# Side-chain preferences of a nanobody against a barstar domain

The target is a barstar (barnase inhibitor) domain-containing protein from Pasteurellaceae, and the sequence used may represent just one of its domains. The site spans a helical face, a neighbouring strand and nearby loops, including the C-terminus.

Target sequence: MEVIIDCSLLLDEEDFYTQLMKQVDFGEFFGRNLDAFWDDIGLLYEKKIIFLNYGSLPNDMILFVNKIINLINESNAEHKGIDKRYLISIEILF

Starting nanobody: QVQLVESGGGLVQPGRSLRLSCAASGYEVSLFTNAWYRQAPGKQRELVASISLDGSTNYADSVKGRFTISRDNGKNTVYLQMNSLKPEDTAVYYCNVIGFSYWGQGTQVTVSS

Predicted structure:
Amino acid sequence: MEVIIDCSLLLDEEDFYTQLMKQVDFGEFFGRNLDAFWDDIGLLYEKKIIFLNYGSLPNDMILFVNKIINLINESNAEHKGIDKRYLISIEILF
Amino acid sequence: QVQLVESGGGLVQPGRSLRLSCAASGYEVSLFTNAWYRQAPGKQRELVASISLDGSTNYADSVKGRFTISRDNGKNTVYLQMNSLKPEDTAVYYCNVIGFSYWGQGTQVTVSS
């Protein structure tokens, strides 16, 4: 399954969670913050997250998106050499 | 400890080829989206090419059809094959993982007639 984040439509952090939650069911009580994202990151296992228009991000949103990407990187690093079922793919479209 | 060592740069004439290498340690390249960036004097660092976990590749329009990113997971190394080099490709080239804030020294590529 592919999850598409259109970076050209990210004006703030809330826009990221809105796009994400339209495509993956995080439930009604998802906290829409980095801690909640990390806690529920397993909902993204075996998915590919596509960051469309990545180069269009303003500086503050680059920092936020990179924090999200680094949480995904940390999740993948914790599962190195174990099972591909726990990996999350990232694709950057320019 | 994460280390990134770029190599393979040099001075070449237009139309020639170079192959850049990025030896990574402290992480496994196979778990991440790896990329090459470049920075020309006075300009911001720009993303040039990326390769995802599943092997999908993406390129900036300015290099598409001329550059090829690849990796060798057994050597923990990422490559950039640069064909049909142009003066506009002159820059310091860096490899990294998308999202990482650490940068190596880079490798200089100079294309001059």

All structures and binding effects described here, however plausible, are computed and have not been measured. Numbering is sequential along each chain and follows no antibody scheme. Each variant is made from, and compared with, the best design so far, called the parent sequence.

## Contacts along the helix and strand

The first variant is Asp54Thr + Tyr59Phe + Val97Lys. Binder Asp54 forms a salt bridge with target Lys48, while Tyr59 and Val97 graze target Phe94 and Asn73, respectively. Computed binding goes down sharply, and no reliable pose emerges. Losing the salt bridge or crowding a lysine against the helix could be responsible, but the effects cannot be separated.

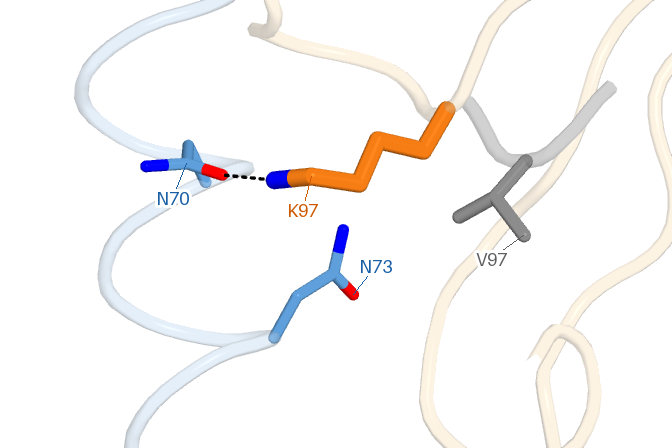
Val97Lys is shown near target Asn70 and Asn73, with the old side chain gray, the new one orange and target residues blue. Dashes in these pictures mark polar contacts in a single prediction; the text goes by what most predictions agree on, which may be fewer bonds.

In Leu53Phe + Ser56Glu + Gly99Phe, the original leucine rests on target Leu87 and Ser89, the serine hydrogen-bonds to target Lys48, and the glycine backbone bonds to target Asn70. The variant ranks far worse and cannot be placed convincingly. All three mutations add bulk, so crowding is a plausible cause.

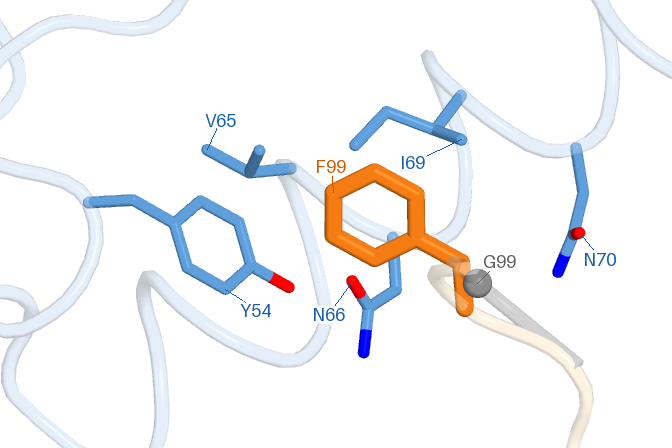
Gly99Phe is laid onto the parent's pose beside target Asn66, Ile69 and Asn70.

Leu31Phe + Ser56Asp + Phe100Tyr alters all three binding loops. Binder Leu31 lies against target Lys80 and Leu87 and bonds through its backbone to target Asn76; Ser56 bonds to target Lys48, and Phe100 brushes target Asn70 and Asn73. The combination is predicted to be harmless but no improvement, and is not kept. Phe31 preserves the leucine's contacts, Tyr100 settles against target Asn73, and Asp56 forms a salt bridge with target Lys48. Repulsion between Asp56 and target Glu91 may offset these gains, as may a lost hydrogen bond from binder Ser52 to the strand.

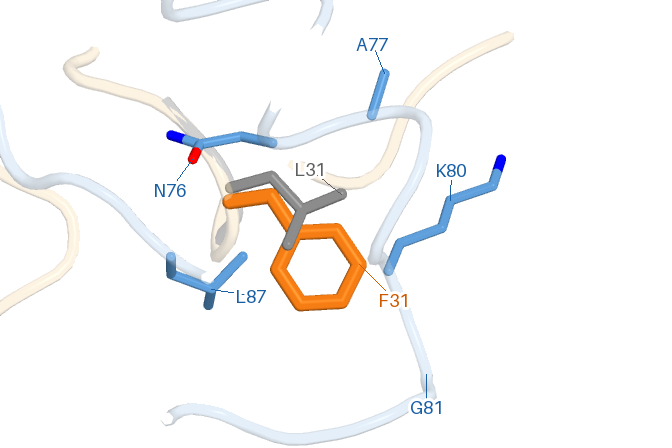
Leu31Phe appears with target Asn76, Lys80 and Leu87.

Leu31Thr + Thr33Trp + Ser56Asn replaces the same leucine and serine, along with binder Thr33, which hydrogen-bonds to the backbone of target Ile90. This variant is expected to be a weaker binder. It docks differently, with Trp33 bonding to target Asn70 and lying across Asn73, Glu74 and Ala77 of the helix. Thr31 only skims target Asn66, and Asn56 has no lasting partner. Tryptophan may be too large for the threonine's place beside the strand.

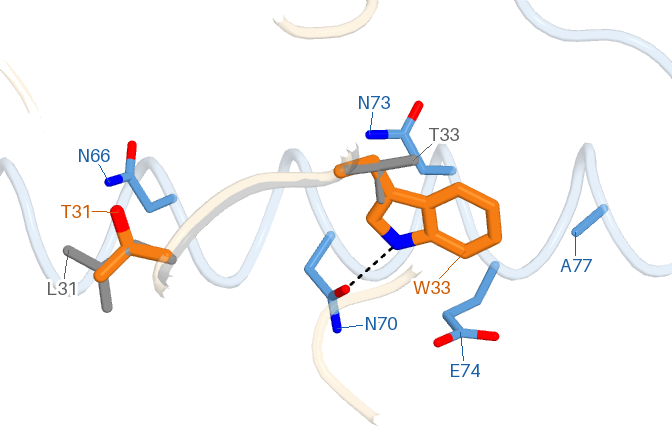
Thr33Trp and Leu31Thr are shown near target Asn66, Asn70, Asn73, Glu74 and Ala77, with the parent laid onto the variant's pose.

Phe100Leu removes the binder ring that lightly touches target Asn70 and Asn73. Computed binding goes down. Leu100 makes no persistent contact, and neighbouring Gly99 loses its backbone bond to target Asn70, suggesting that an aromatic ring helps position CDR3 against the helix.

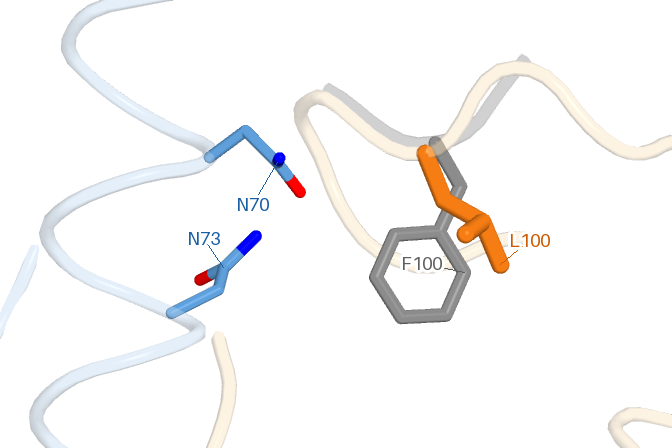
Phe100Leu is drawn beside target Asn70 and Asn73.

Leu31Glu + Thr33Val + Ile98Ala changes the leucine beside target Lys80 and Leu87, the threonine bonded to the strand, and an isoleucine nestled against target Ile69 and Ile92. It is computed to be strongly unfavorable, with no dependable pose. Likely costs include a charge at a partly hydrophobic contact, a missing hydroxyl and a gap between helix and strand.

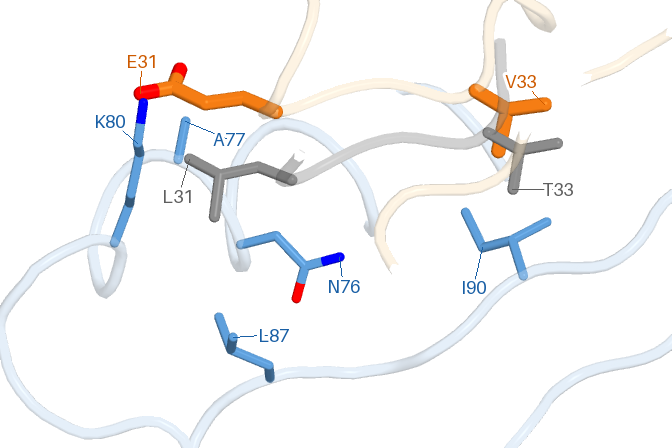
Leu31Glu and Thr33Val are shown with target Asn76, Lys80, Leu87 and Ile90.

## The strand edge and the helix around target Asn73

In Phe32Met + Asp54Tyr + Ser101Asn, the outgoing phenylalanine leans on target Asn73, the aspartate pairs with target Lys48, and the serine has no regular contact. The variant ranks better and becomes the parent sequence. Met32 still meets target Asn73, binder Tyr54 rests on target Ser89, and Asn101 remains unengaged. Binder Ser56 switches its hydrogen bond from target Lys48 to Glu91. Packing along the strand may outweigh the lost salt bridge, although no single mutation can take the credit.

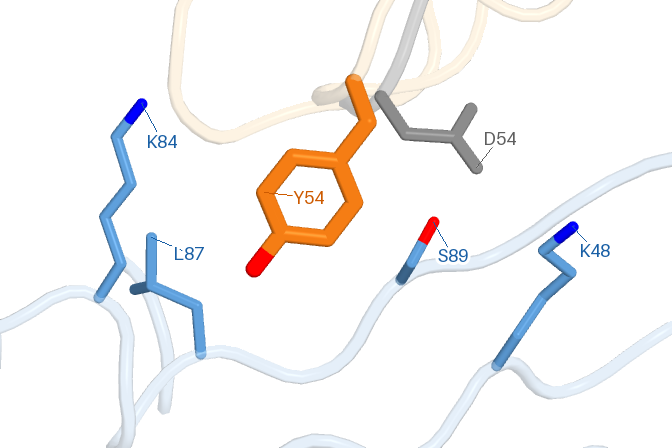
Asp54Tyr appears among target Lys48, Lys84, Leu87 and Ser89.

Thr33Pro + Ser56Thr + Tyr59Pro replaces residues that bond to target Ile90, bond to target Glu91 and graze target Phe94, respectively. Computed binding drops steeply, leaving no well-defined complex. Proline removes the hydroxyl at position 33, and either proline could distort the binder's backbone.

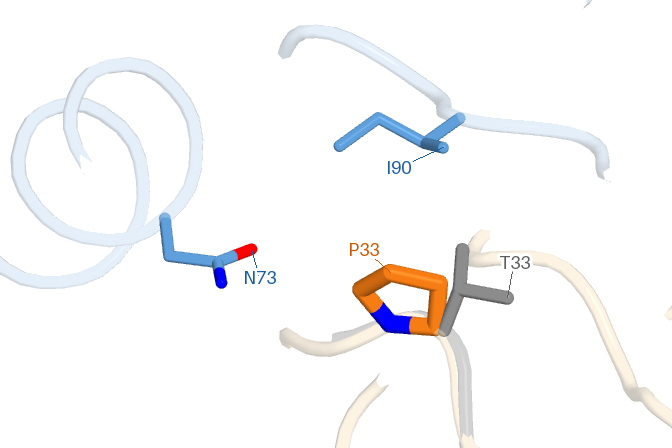
Thr33Pro is overlaid on the parent's pose near target Asn73 and Ile90.

Met32Phe + Tyr54Asp + Asn58Lys reverts the binder residues touching target Asn73 and Ser89. It also replaces Asn58, which hydrogen-bonds to target Glu91 and the Ile92 backbone while lying against target Phe94. The variant is expected to be a much weaker binder, and its placement is uncertain. Because the starting design docks with Phe32 and Asp54, suspicion falls on Lys58, which probably cannot reproduce the short amide's bonds.

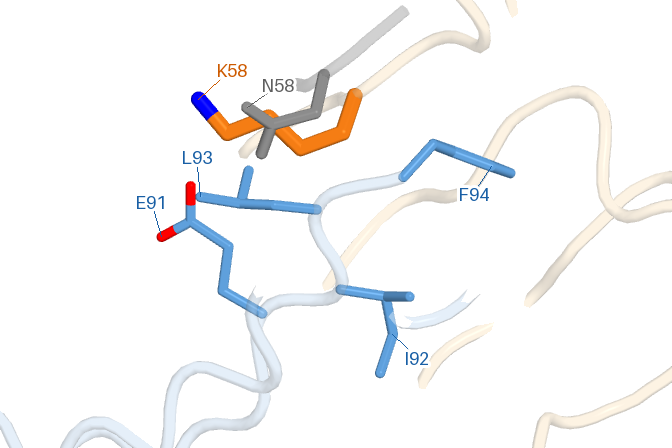
Asn58Lys is shown along target Glu91, Ile92, Leu93 and Phe94.

Phe100Tyr, now alone, adds a hydroxyl to the ring that skims target Asn70 and Asn73. The mutation is predicted to be helpful and is carried forward. Tyr100 sits more fully against target Asn73, and binder Asn58 gains contact with target Leu93. A ring with a polar tip seems to suit this amide-rich surface, a benefit perhaps masked earlier by its companion mutations.

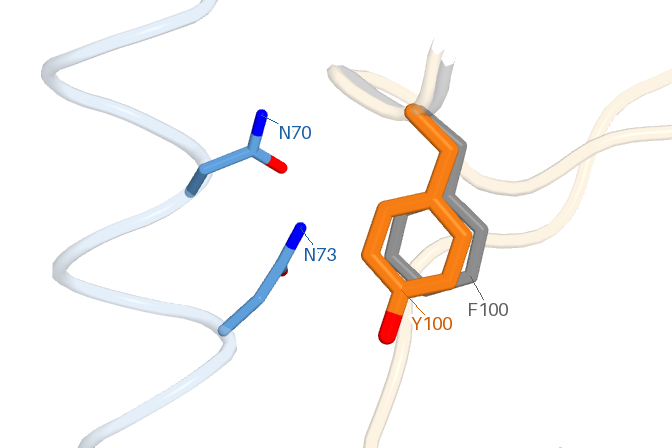
Phe100Tyr is drawn with target Asn70 and Asn73.

Met32Phe + Ile98Leu + Tyr100Phe reverts two side chains resting on target Asn73 and reshapes the one touching target Ile69 and Ile92. It ranks far worse, with no credible pose. Giving up Tyr100 probably contributes, but the shares of the other mutations are unresolved.

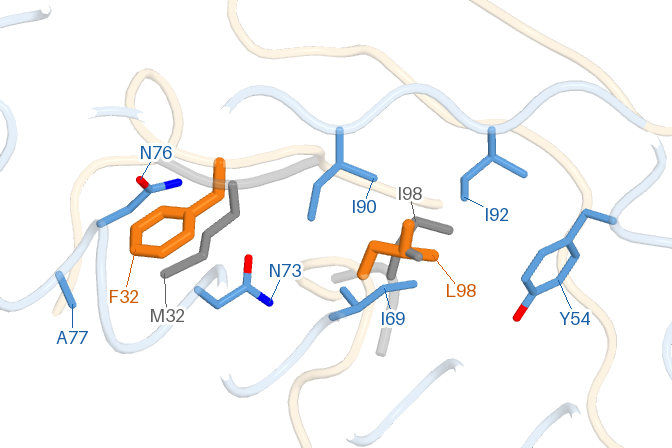
Ile98Leu and Met32Phe appear with target Ile69, Asn73, Asn76 and Ile92.

## CDR1 and CDR2 side chains

Tyr59Phe removes the hydroxyl from a binder residue at the fringe of target Phe94. Computed binding is essentially unchanged, and the parent sequence stays. Phe59 makes the same glancing contact, so the hydroxyl appears dispensable.

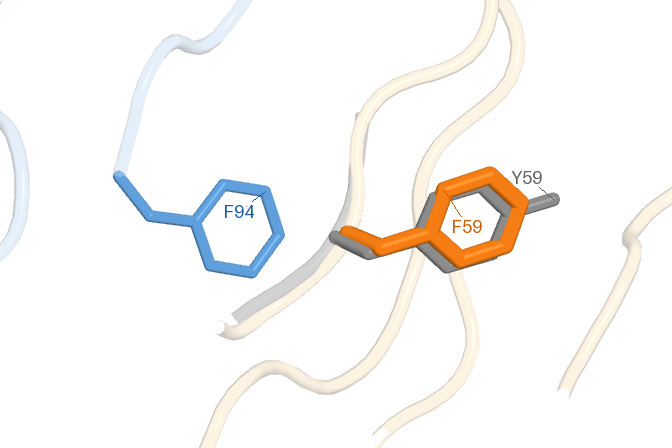
Tyr59Phe is shown beside target Phe94.

Leu53Phe enlarges a binder side chain that now rests on target Ser89. The mutation is predicted to be very harmful, and no stable placement is found. The ring probably does not fit against the strand, which could also account for the earlier triple variant containing it.

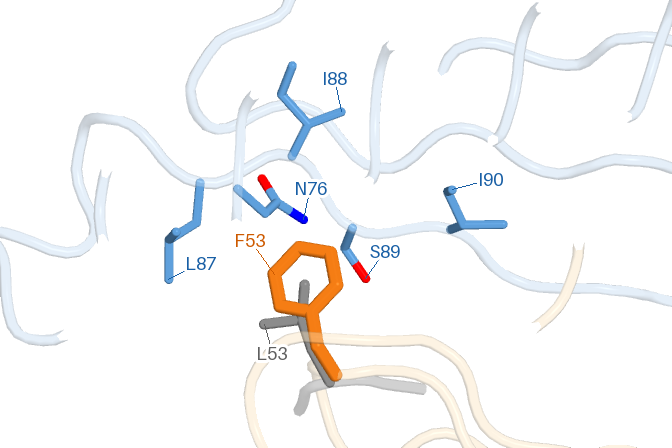
Leu53Phe is laid onto the parent's pose near target Asn76, Leu87, Ile88, Ser89 and Ile90.

Met32Leu puts a branched side chain where methionine meets target Asn73. Computed binding goes down markedly. Leu32 still touches that asparagine, and although binder Leu31 loses its packing against target Asn76, the contacts do not explain so large a fall.

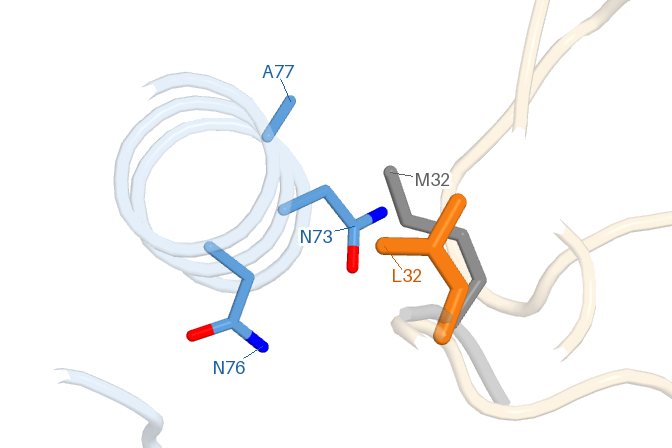
Met32Leu appears with target Asn73, Asn76 and Ala77.

Thr33Val exchanges the hydroxyl bonded to the backbone of target Ile90 for a methyl group. It is computed to be highly unfavorable and yields no trustworthy pose. Since valine nearly matches threonine in shape, the lost hydrogen bond is the likely cause, consistent with the decline of every earlier variant that replaces Thr33.

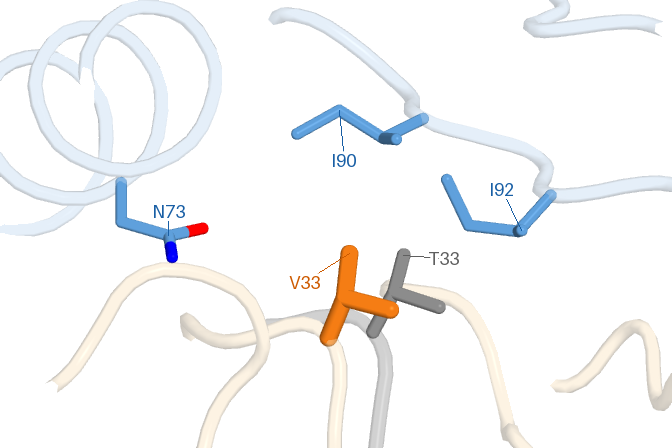
Thr33Val is drawn near target Asn73, Ile90 and Ile92.

## The surface around target Ile92

In Ser30Asp + Ser50Thr + Ile98Leu, binder Ser30 has no lasting contact, Ser50 just reaches target Ile92 and Phe94, and Ile98 lies against target Ile69 and Ile92. Computed binding goes up, and all three mutations enter the parent sequence. Thr50 now presses on target Ile92, Leu98 keeps the isoleucine's contacts, and Asp30 remains free. Threonine's extra methyl may fill space on this hydrophobic patch, though its effect is not isolated. Leu98 is tolerated here, which suggests that the reversions are the larger problem in Met32Phe + Ile98Leu + Tyr100Phe.

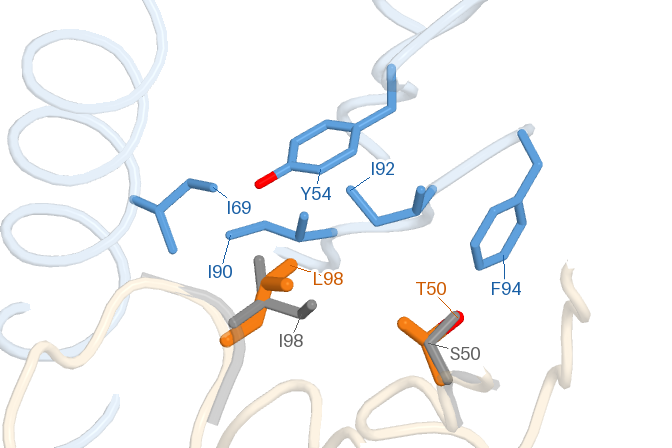
Ile98Leu and Ser50Thr are shown with target Tyr54, Ile69, Ile90, Ile92 and Phe94.

Ser52Phe + Tyr59Leu + Val97Thr changes three lightly engaged residues: the serine borders target Ser89, Ile90 and Glu91, the tyrosine target Phe94, and the valine target Asn73. The variant ranks far worse, lacks a reliable pose and is not kept. A phenylalanine so close to the strand may collide with it, although the other mutations could also disturb the loops.

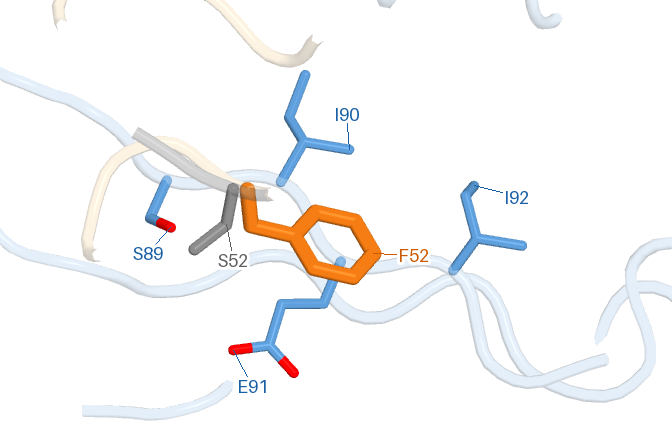
Ser52Phe is overlaid on the parent's pose along target Ser89, Ile90, Glu91 and Ile92.

## The interface as a whole

The best design carries Ser30Asp + Phe32Met + Ser50Thr + Asp54Tyr + Ile98Leu + Phe100Tyr + Ser101Asn. It ranks far better than the starting nanobody, and its predicted interface is well defined.

Final nanobody: QVQLVESGGGLVQPGRSLRLSCAASGYEVDLMTNAWYRQAPGKQRELVATISLYGSTNYADSVKGRFTISRDNGKNTVYLQMNSLKPEDTAVYYCNVLGYNYWGQGTQVTVSS

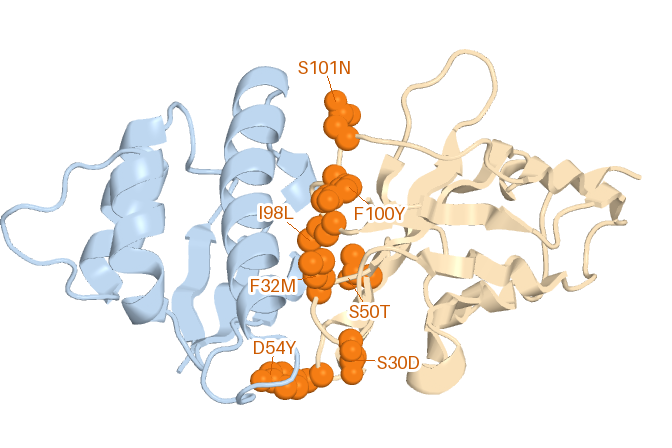
The final complex is shown with the target pale blue, the binder pale orange and side chains that differ from the start as orange spheres.

The predictions favor a binder that meets the target's strand backbone with short polar side chains: Thr33 at target Ile90 and, on less direct evidence, Asn58 at target Ile92. Alongside, binder Ser56 bonds to target Glu91, while binder Leu53 and Tyr54 cover target Ser89. The hydrophobic patch formed by target Tyr54, Ile69, Ile92 and Phe94 appears to suit small to medium aliphatic groups, supplied by binder Leu47, Thr50, Ala60 and Leu98.

On the helix, the predictions prefer methionine to leucine at binder position 32, and an aromatic ring at 100, with tyrosine ahead of phenylalanine. The backbones of binder residues 31, 98 and 99 bond to target Asn76, Asn73 and Asn70, respectively. At the rim, a hydrophobic residue 31 covers target Lys80 and Leu87, and binder Glu28 pairs with that lysine.

The clearest changes to avoid are removing the hydroxyl at binder position 33, placing phenylalanine at 53, and placing leucine at 32 or 100. Bulky residues at 52 or 99, lysine at 58 or 97, alanine at 98 and proline at 33 or 59 are also suspect, though each is seen only alongside other mutations.